# Interface substitutions in a minibinder against a pyridoxamine 5'-phosphate oxidase-related protein

The target is a pyridoxamine 5'-phosphate oxidase-related FMN-binding protein.

Target sequence: MNHRAIQVAAIPESHRDLLERPLIMILATTLPDTTPQATPVWFHFEDGYIYLNTAVGRLKDRAIRANPYVALVVVDPDNSYRYIQIRGPVVEINEEQGRAHIDYLARRYTGAERFTSNPPDQQRVRFKVAPEKVNVMG

Starting binder sequence: MTVEEVFEKLDEIVEEPNEEELDELMEEIEEKLENGELTEEELSERLLIILVAMMKKGPAAFANANDIIIRLSVLII

Structure prediction before any mutation:
Amino acid sequence: MNHRAIQVAAIPESHRDLLERPLIMILATTLPDTTPQATPVWFHFEDGYIYLNTAVGRLKDRAIRANPYVALVVVDPDNSYRYIQIRGPVVEINEEQGRAHIDYLARRYTGAERFTSNPPDQQRVRFKVAPEKVNVMG
Amino acid sequence: MTVEEVFEKLDEIVEEPNEEELDELMEEIEEKLENGELTEEELSERLLIILVAMMKKGPAAFANANDIIIRLSVLII
């Protein structure tokens, strides 16, 4: 049993739309060598959590497994002064749901029924992020 | 095309979207990722730079960049 409760902050209603639209999210990770990286990713928001996906073994995957606290930013594409920032831990790593999740994200972002990867047998992993700290602008 | 030429072409497509040119460029990018001339990390970092640069150019350019980066994200997600 996990002794430590994870604090999940509420998403301000004023900026909730930025998490409900299929927008590019900027993911900041601490790499295994302890240096930072920021990259664009797809995501979805459900029941207070952010879900991310990547290929197993990719740098993002290795970084999150080594350092499971992330920063996430979504900027409004119609107003670059409007954004939401979320910081929090990855609380679940799920390889079994990785493929179904990336197929869902492909439908959400592109309308495609499935995600086409190269190589086609690429293994996927889903990460669940608990929003501990939320800041908004605009 | 060199990696530099690929990124110059990408800048052009973001400013003036063209589906056929983007499809062709994505094939070049895929080939360079497969042969090691370009890494997923380098591509990811470049896409973020483009997104930020287009924020400054105004809402049409930023929306174009957002859409194109969604399309290219399949190579780095």

All structures and outcomes here are predicted, and none rests on a measurement.

## Contacts along helices 3 and 4

Against the target, the variant with alanine in place of both Val14 and Ser73 is predicted to perform on par with the starting design. Binder position 14, in helix 1, makes no lasting target contact with either side chain. In helix 4, Ala73 rests against target Trp42 as the serine does, and binder Ile70 gains a backbone hydrogen bond to that tryptophan. The serine hydroxyl therefore appears dispensable. Neither substitution is kept, and the starting design remains the reference, the best design so far and the parent of the next variant.

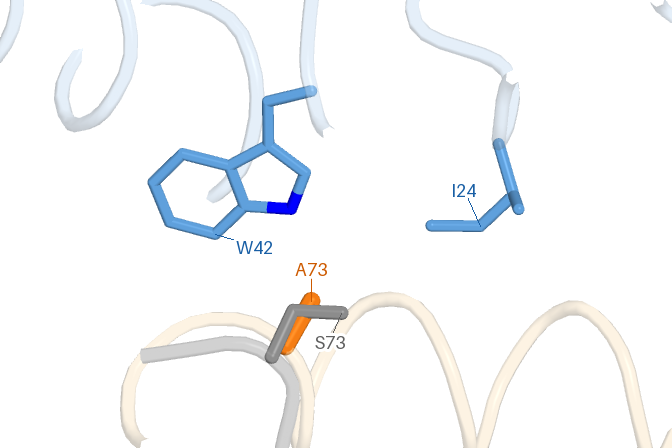
Alanine (orange) in place of binder Ser73 (gray), with target Ile24 and Trp42 in blue. Each close-up shows one of several predicted models, with close polar atoms joined by dashes; the description keeps to bonds found in a majority of the models.

Leucine in place of Glu45 produces weaker predicted binding. The glutamate, in helix 3, only grazes target Gln37, and the variant cannot be placed reliably on the target. So marginal a contact does not explain the loss, and Glu45 stays.

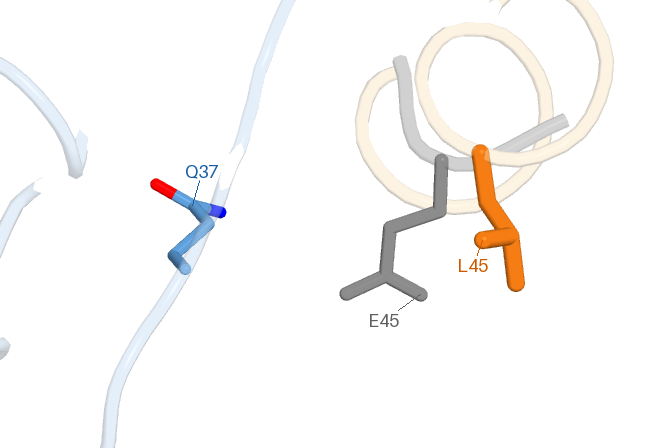
Leucine in place of binder Glu45, with target Gln37.

With aspartate in place of Ser44 and methionine in place of Ile70, the binder's modelled hold on the target loosens. In the reference, Ser44 of helix 3 lies against target Thr39, and Ile70 of helix 4 meets target Ile24 and Tyr109. The variant has no dependable binding geometry and is dropped. Either the added charge or the longer, more flexible hydrophobic side chain could be responsible.

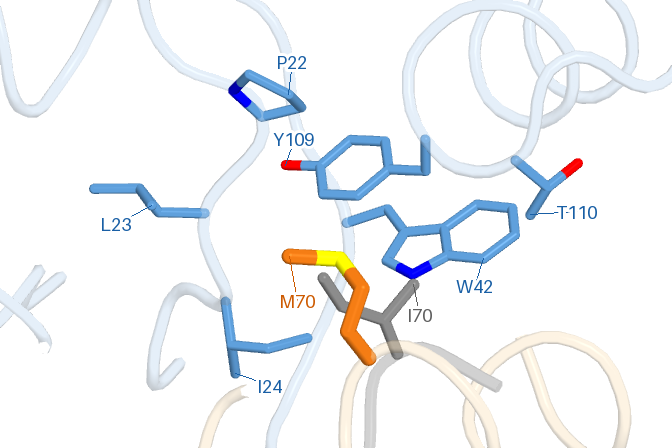
Methionine in place of binder Ile70, with target residues including Leu23, Ile24, Trp42 and Tyr109.

Leucine in place of both Ile70 and Ile77 leaves the design an about equally good binder in the prediction. Leu70 still meets target Ile24 and Tyr109. At the binder's C-terminus, Leu77 keeps the contact with target Trp42 and the backbone hydrogen bonds to Arg58 and Arg124, while trading Ile102 for Val41 and Phe115. Binder Ser73 also gains a hydrogen bond to Trp42. Both sites seem to accept a differently branched side chain of the same size, but the reference is unchanged.

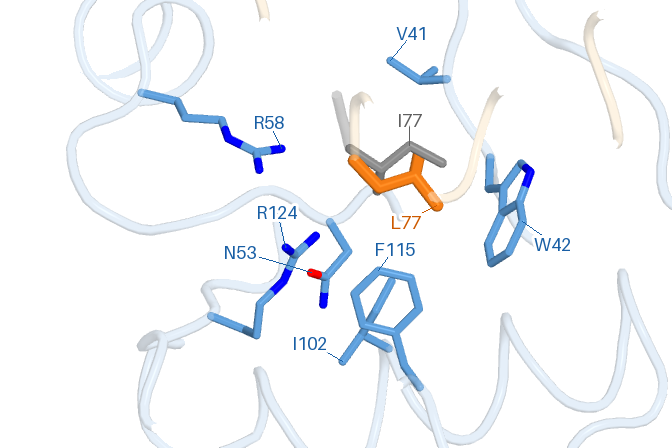
Leucine in place of binder Ile77, with target residues including Val41, Trp42, Arg58, Ile102, Phe115 and Arg124.

If we introduce threonine in place of Ser44, we see looser predicted binding. The serine sits against target Thr39, whereas the variant's position on the target is uncertain. Threonine keeps the hydroxyl and adds only a methyl group, so the site may be short of room, or the branched side chain may suit the helix less well. Ser44 is retained.

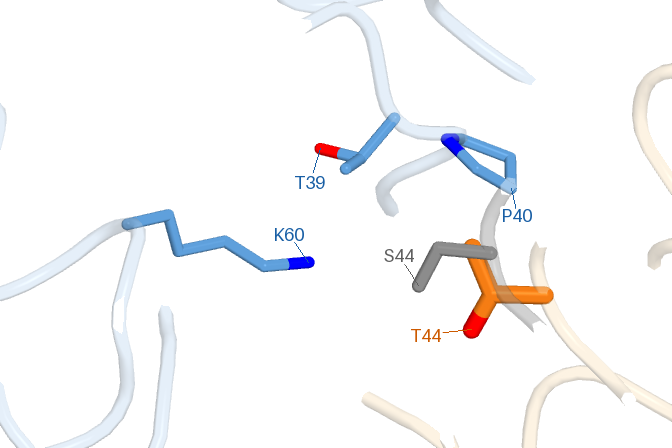
Threonine in place of binder Ser44, with target Thr39, Pro40 and Lys60.

The variant with lysine in place of Leu47, phenylalanine in place of Leu48 and valine in place of Ala63 is predicted to perform far worse than the reference. Before the change, Leu48 nestles against Ile26 and Ala38 on the target's strands, while Leu47 and Ala63 only brush target Pro40 and Pro77, respectively. No trustworthy complex emerges, and the variant is discarded. A charge or a bulky ring may fit this nonpolar surface poorly, although the three effects cannot be separated.

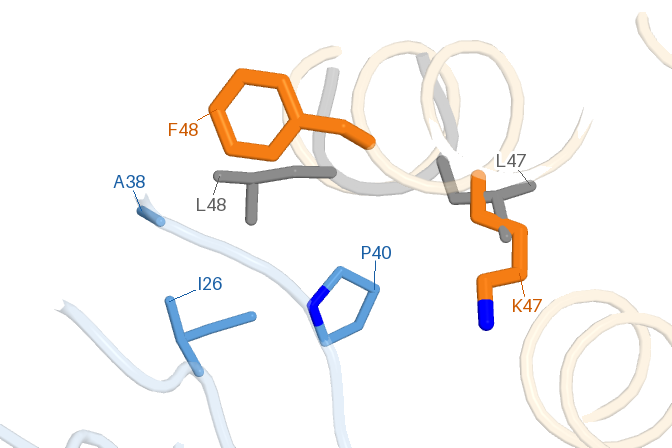
Phenylalanine in place of binder Leu48 and lysine in place of Leu47, with target Ile26, Ala38 and Pro40.

Aspartate in place of Ser44, alanine in place of Leu48 and phenylalanine in place of Ile76 together produce weaker computed binding. In the reference, Ser44 meets target Thr39, Leu48 covers target Ile26 and Ala38, and Ile76 touches target Pro40 while its backbone bonds to Arg58 and Lys60. The new contacts cannot be assigned with confidence. Alanine probably covers less hydrophobic surface than leucine, but the aspartate also occurs in an earlier weakened variant. None of the three is kept.

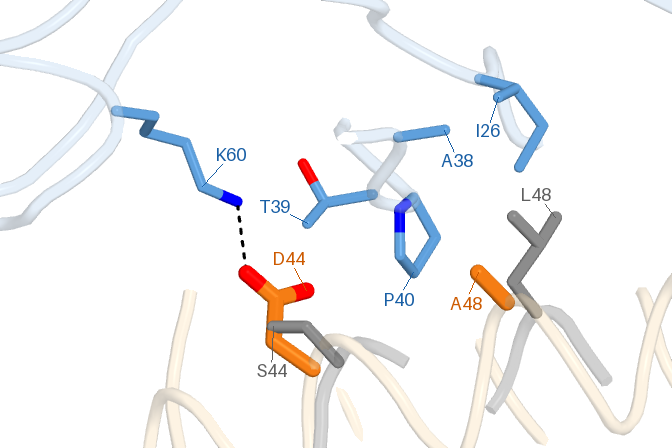
Alanine in place of binder Leu48 and aspartate in place of Ser44, with target Ile26, Ala38, Thr39, Pro40 and Lys60.

With isoleucine in place of Leu75, the predicted hold on the target loosens. Leu75 lies near the end of helix 4 with no persistent target contact, and the variant has no well-defined placement, so contacts offer no explanation. Isoleucine's lower helix propensity is one possible cause. The leucine stays.

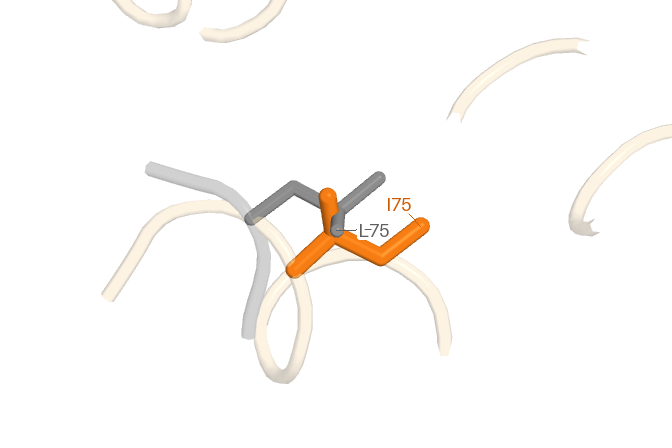
Isoleucine in place of binder Leu75, with no target residue near enough to be shown.

## Around target Ser80

Glutamate in place of Met55 leaves the design a far stronger predicted binder. The methionine, in helix 3, lies against target Val75 and Ser80. Glutamate gives up Val75 but stays against Ser80 and forms a hydrogen bond with it, suggesting that this loop prefers a polar partner. The rest of the interface adjusts: binder Leu47 settles onto target Pro40, and Leu48 onto Thr39 and Pro40, while binder Glu41 leaves target Leu59 and Ile76 loses its backbone bond to Lys60. This variant becomes the reference.

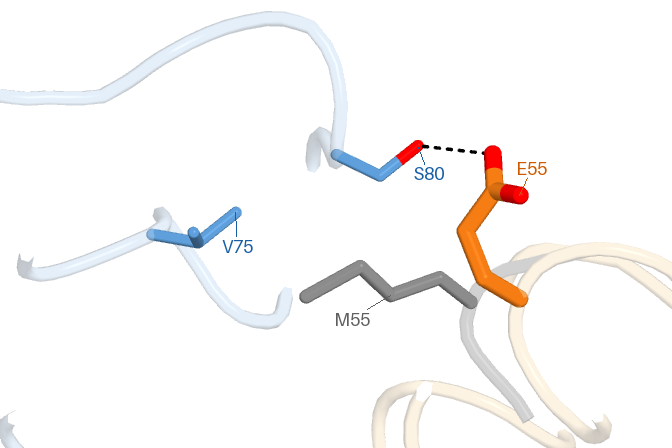
Glutamate in place of binder Met55, with target Val75 and Ser80.

If we introduce alanine in place of Ser44, aspartate in place of Glu55 and phenylalanine in place of Ala63, we see much looser modelled binding. Asp55 hydrogen-bonds to both the side chain and backbone of target Ser80, Ala44 meets target Pro40 instead of Thr39, and Phe63 finds no stable partner. Binder Leu51 and Met54 now reach target Ile26 and Pro77, respectively, but Leu47 leaves Pro40, and binder Phe62 leaves target Val75 and Ser80. Bonding to Ser80 is apparently insufficient when the surrounding packing shifts. The variant is set aside.

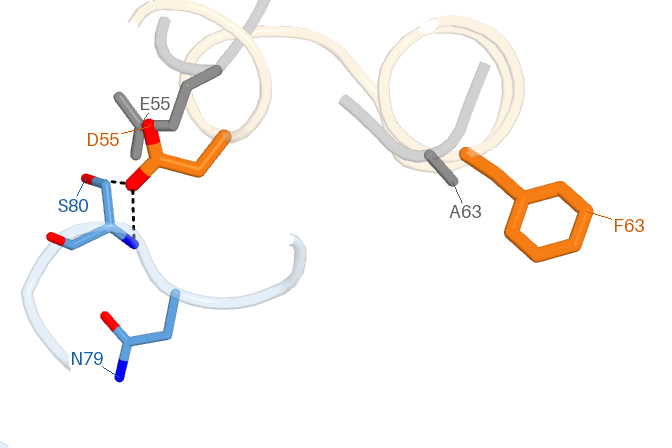
Aspartate in place of binder Glu55 and phenylalanine in place of Ala63, with target Asn79 and Ser80 and the old binder superimposed on the new pose.

## Around target Ile24, Pro40 and Trp42

Against the target, the variant with valine in place of Ile69 and alanine in place of Val74 is predicted to perform better than the reference. Both helix 4 side chains shrink yet keep their target partners, Ile24 for Val69 and Trp42 for Ala74. Binder Ile70 gains contact with target Leu23 and a backbone hydrogen bond to Trp42, and Ile76 regains its bond to Lys60. Binder Leu48, Ser73 and Ile76 lose packing against target Thr39, Trp42 and Pro40, respectively. Smaller side chains may let the helix seat more closely. The pair is carried forward, with neither tested alone.

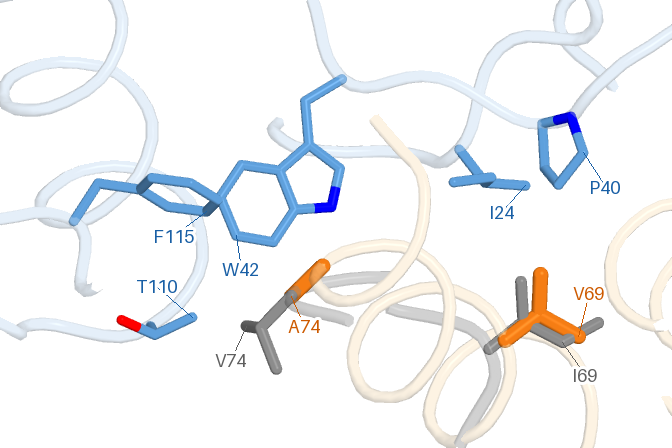
Alanine in place of binder Val74 and valine in place of Ile69, with target residues including Ile24, Pro40, Trp42 and Phe115.

Alanine in place of Ser73, now on its own, produces tighter predicted binding. In the current reference, the serine touches target Pro40 and hydrogen-bonds to Trp42, whereas alanine only skims these residues and Ile24. The contacts do not account for the gain, though alanine favors helices and is easier to remove from water. The same substitution brought no gain alongside Ala14 in the starting design, so its value may depend on the surrounding sequence. Ala73 joins the reference.

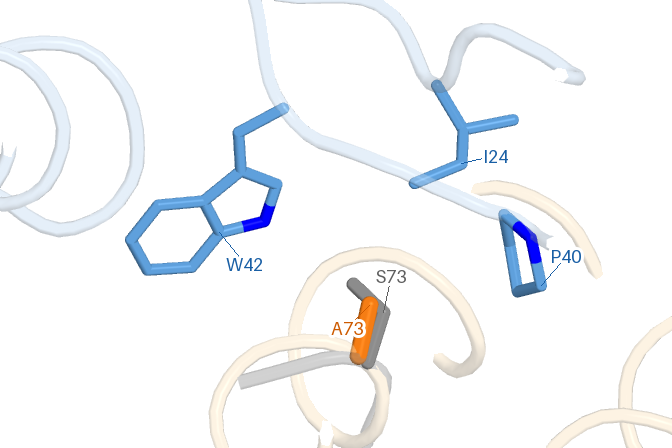
Alanine in place of binder Ser73, with target Ile24, Pro40 and Trp42.

With isoleucine in place of Leu48, the computed hold on the target is essentially unchanged. Both isomers rest on target Ala38 and Pro40, consistent with a patch that accepts either branching pattern in an aliphatic side chain of this size. The reference keeps Leu48.

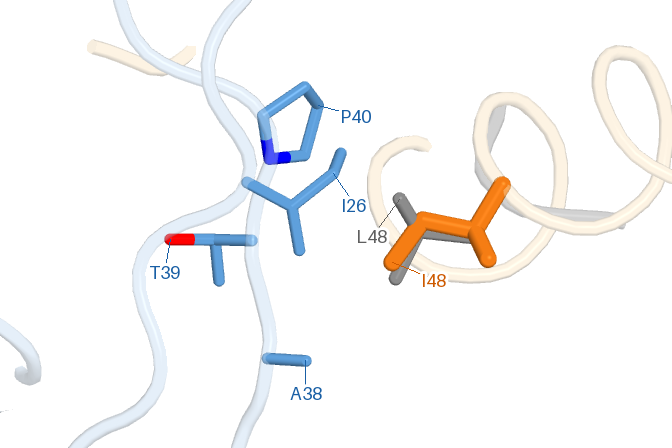
Isoleucine in place of binder Leu48, with target Ile26, Ala38, Thr39 and Pro40.

Alanine in place of Val14, methionine in place of Leu47 and glutamate in place of Ala53 leave the design a stronger predicted binder. Met47 lies against target Pro40, as the leucine does, and binder Ile77 picks up a contact with target Ile102. Positions 14 and 53 have no sustained target contact before or after. Flexible methionine may conform better to the proline ring, but effects within the binder's own helices are also possible. All three substitutions enter the reference.

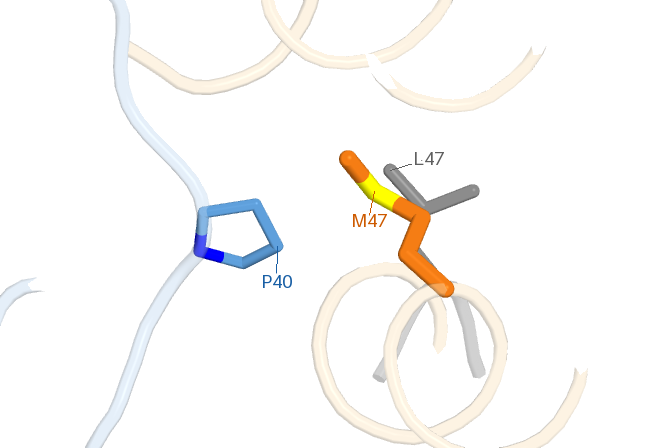
Methionine in place of binder Leu47, with target Pro40.

## The target's Pro77 loop and other contacts

If we introduce aspartate in place of Glu40 and arginine in place of Phe62, we see far looser predicted binding. Glu40, in helix 3, forms a salt bridge with target Arg58, which the shorter aspartate hardly reaches. Phe62, in helix 4, spans target Val75, Pro77 and Ser80, whereas arginine retains only Pro77. Binder Leu48 also loses target Ala38 and Pro40, and Glu55 its packing against Ser80, although binder Ser44 gains Pro40. The loss of either the salt bridge or the ring could matter, and the reference stands.

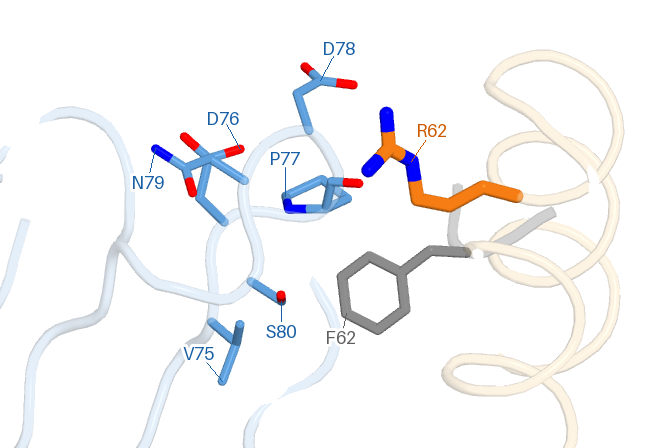
Arginine in place of binder Phe62, with target residues Val75 through Ser80.

The variant with methionine in place of Phe62 and phenylalanine in place of Ala63 is predicted to perform far worse than the reference. Met62 keeps only target Pro77, and Phe63 makes no consistent contact where alanine lightly touches target Pro77 and Asp78. Binder Leu48 again loses Ala38 and Pro40, and Val69 loses Pro40, despite a new backbone bond from Ile77 to target Thr54. A ring at position 63 apparently cannot stand in for one at 62. Neither substitution is adopted.

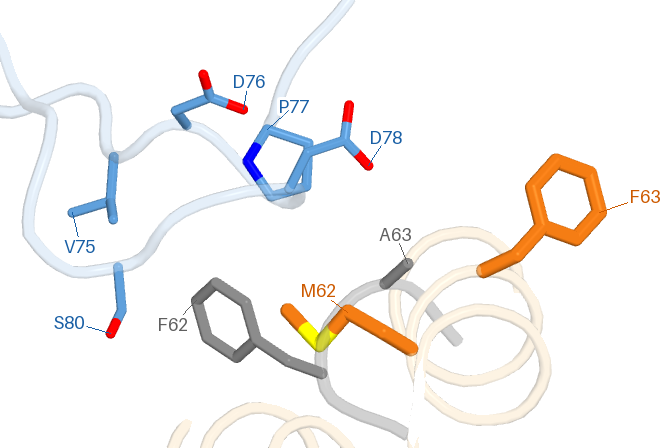
Methionine in place of binder Phe62 and phenylalanine in place of Ala63, with target Val75, Asp76, Pro77, Asp78 and Ser80.

Valine in place of Met47, isoleucine in place of Asn66 and leucine in place of Ile70 produce much weaker predicted binding. In the reference, Met47 meets target Pro40, Asn66 meets Pro77, and Ile70 contacts Leu23, Ile24 and Tyr109 while bonding to Trp42 through its backbone. The variant cannot be positioned with confidence and is dropped. Leu70 is tolerated in an earlier background, which casts suspicion on the two new β-branched residues without establishing the cause.

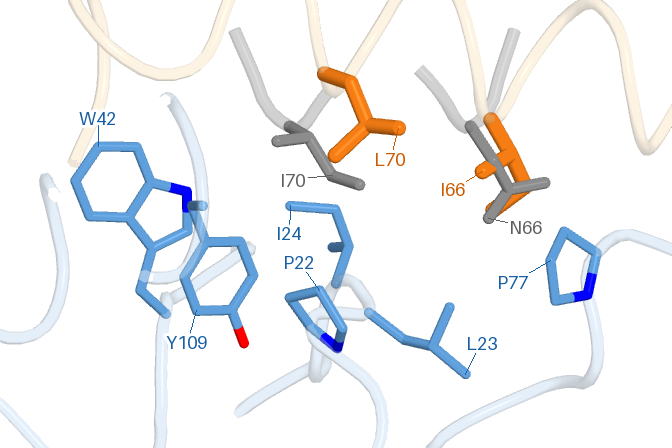
Leucine in place of binder Ile70 and isoleucine in place of Asn66, with target residues including Leu23, Ile24, Trp42, Pro77 and Tyr109.

## The whole interface

The best design overall differs from the start by Ala14, Met47, Glu53, Glu55, Val69, Ala73 and Ala74. It is predicted to bind far better than the starting design, and its interface is modelled with confidence.

Final binder sequence: MTVEEVFEKLDEIAEEPNEEELDELMEEIEEKLENGELTEEELSERMLIILVEMEKKGPAAFANANDIVIRLAALII

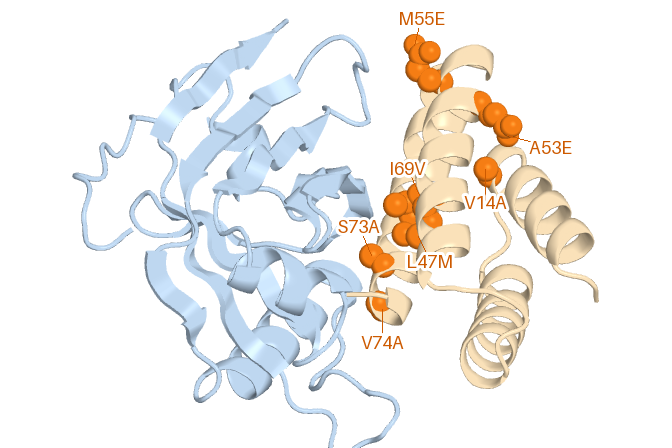
The final complex, with the target in pale blue, the binder in pale orange and the side chains that differ from the start as orange spheres.

The predictions favor a hydrophobic binding face with polar contacts around it. On helix 3, they favor methionine or leucine at 47 against target Pro40, and leucine or isoleucine at 48 against Ala38 and Pro40. Glutamate at 55, hydrogen-bonded to target Ser80, gives the largest predicted gain from a single substitution. Binder Glu40 pairs with target Arg58, and Glu34, which is never varied, bonds to target Asn118.

On helix 4, the favored arrangement has Phe62 across target Val75, Pro77 and Ser80, Asn66 on Pro77, and Ile70 against Leu23, Ile24 and Tyr109. Small nonpolar residues at 69, 73 and 74 face target Ile24, Pro40 and Trp42. At the C-terminus, isoleucine or leucine at 77 lies against Trp42, while the backbone of residues 76 and 77 bonds to target Lys60, Arg58 and Arg124.

The predictions disfavor threonine at 44, leucine at 45 and isoleucine at 75, each tested alone. On the less direct evidence of combined substitutions, they also argue against other replacements of Ser44, shortening Glu40 or Glu55, lysine or valine at 47, a much larger or smaller residue at 48, removing the ring at 62, enlarging Ala63 and isoleucine at 66.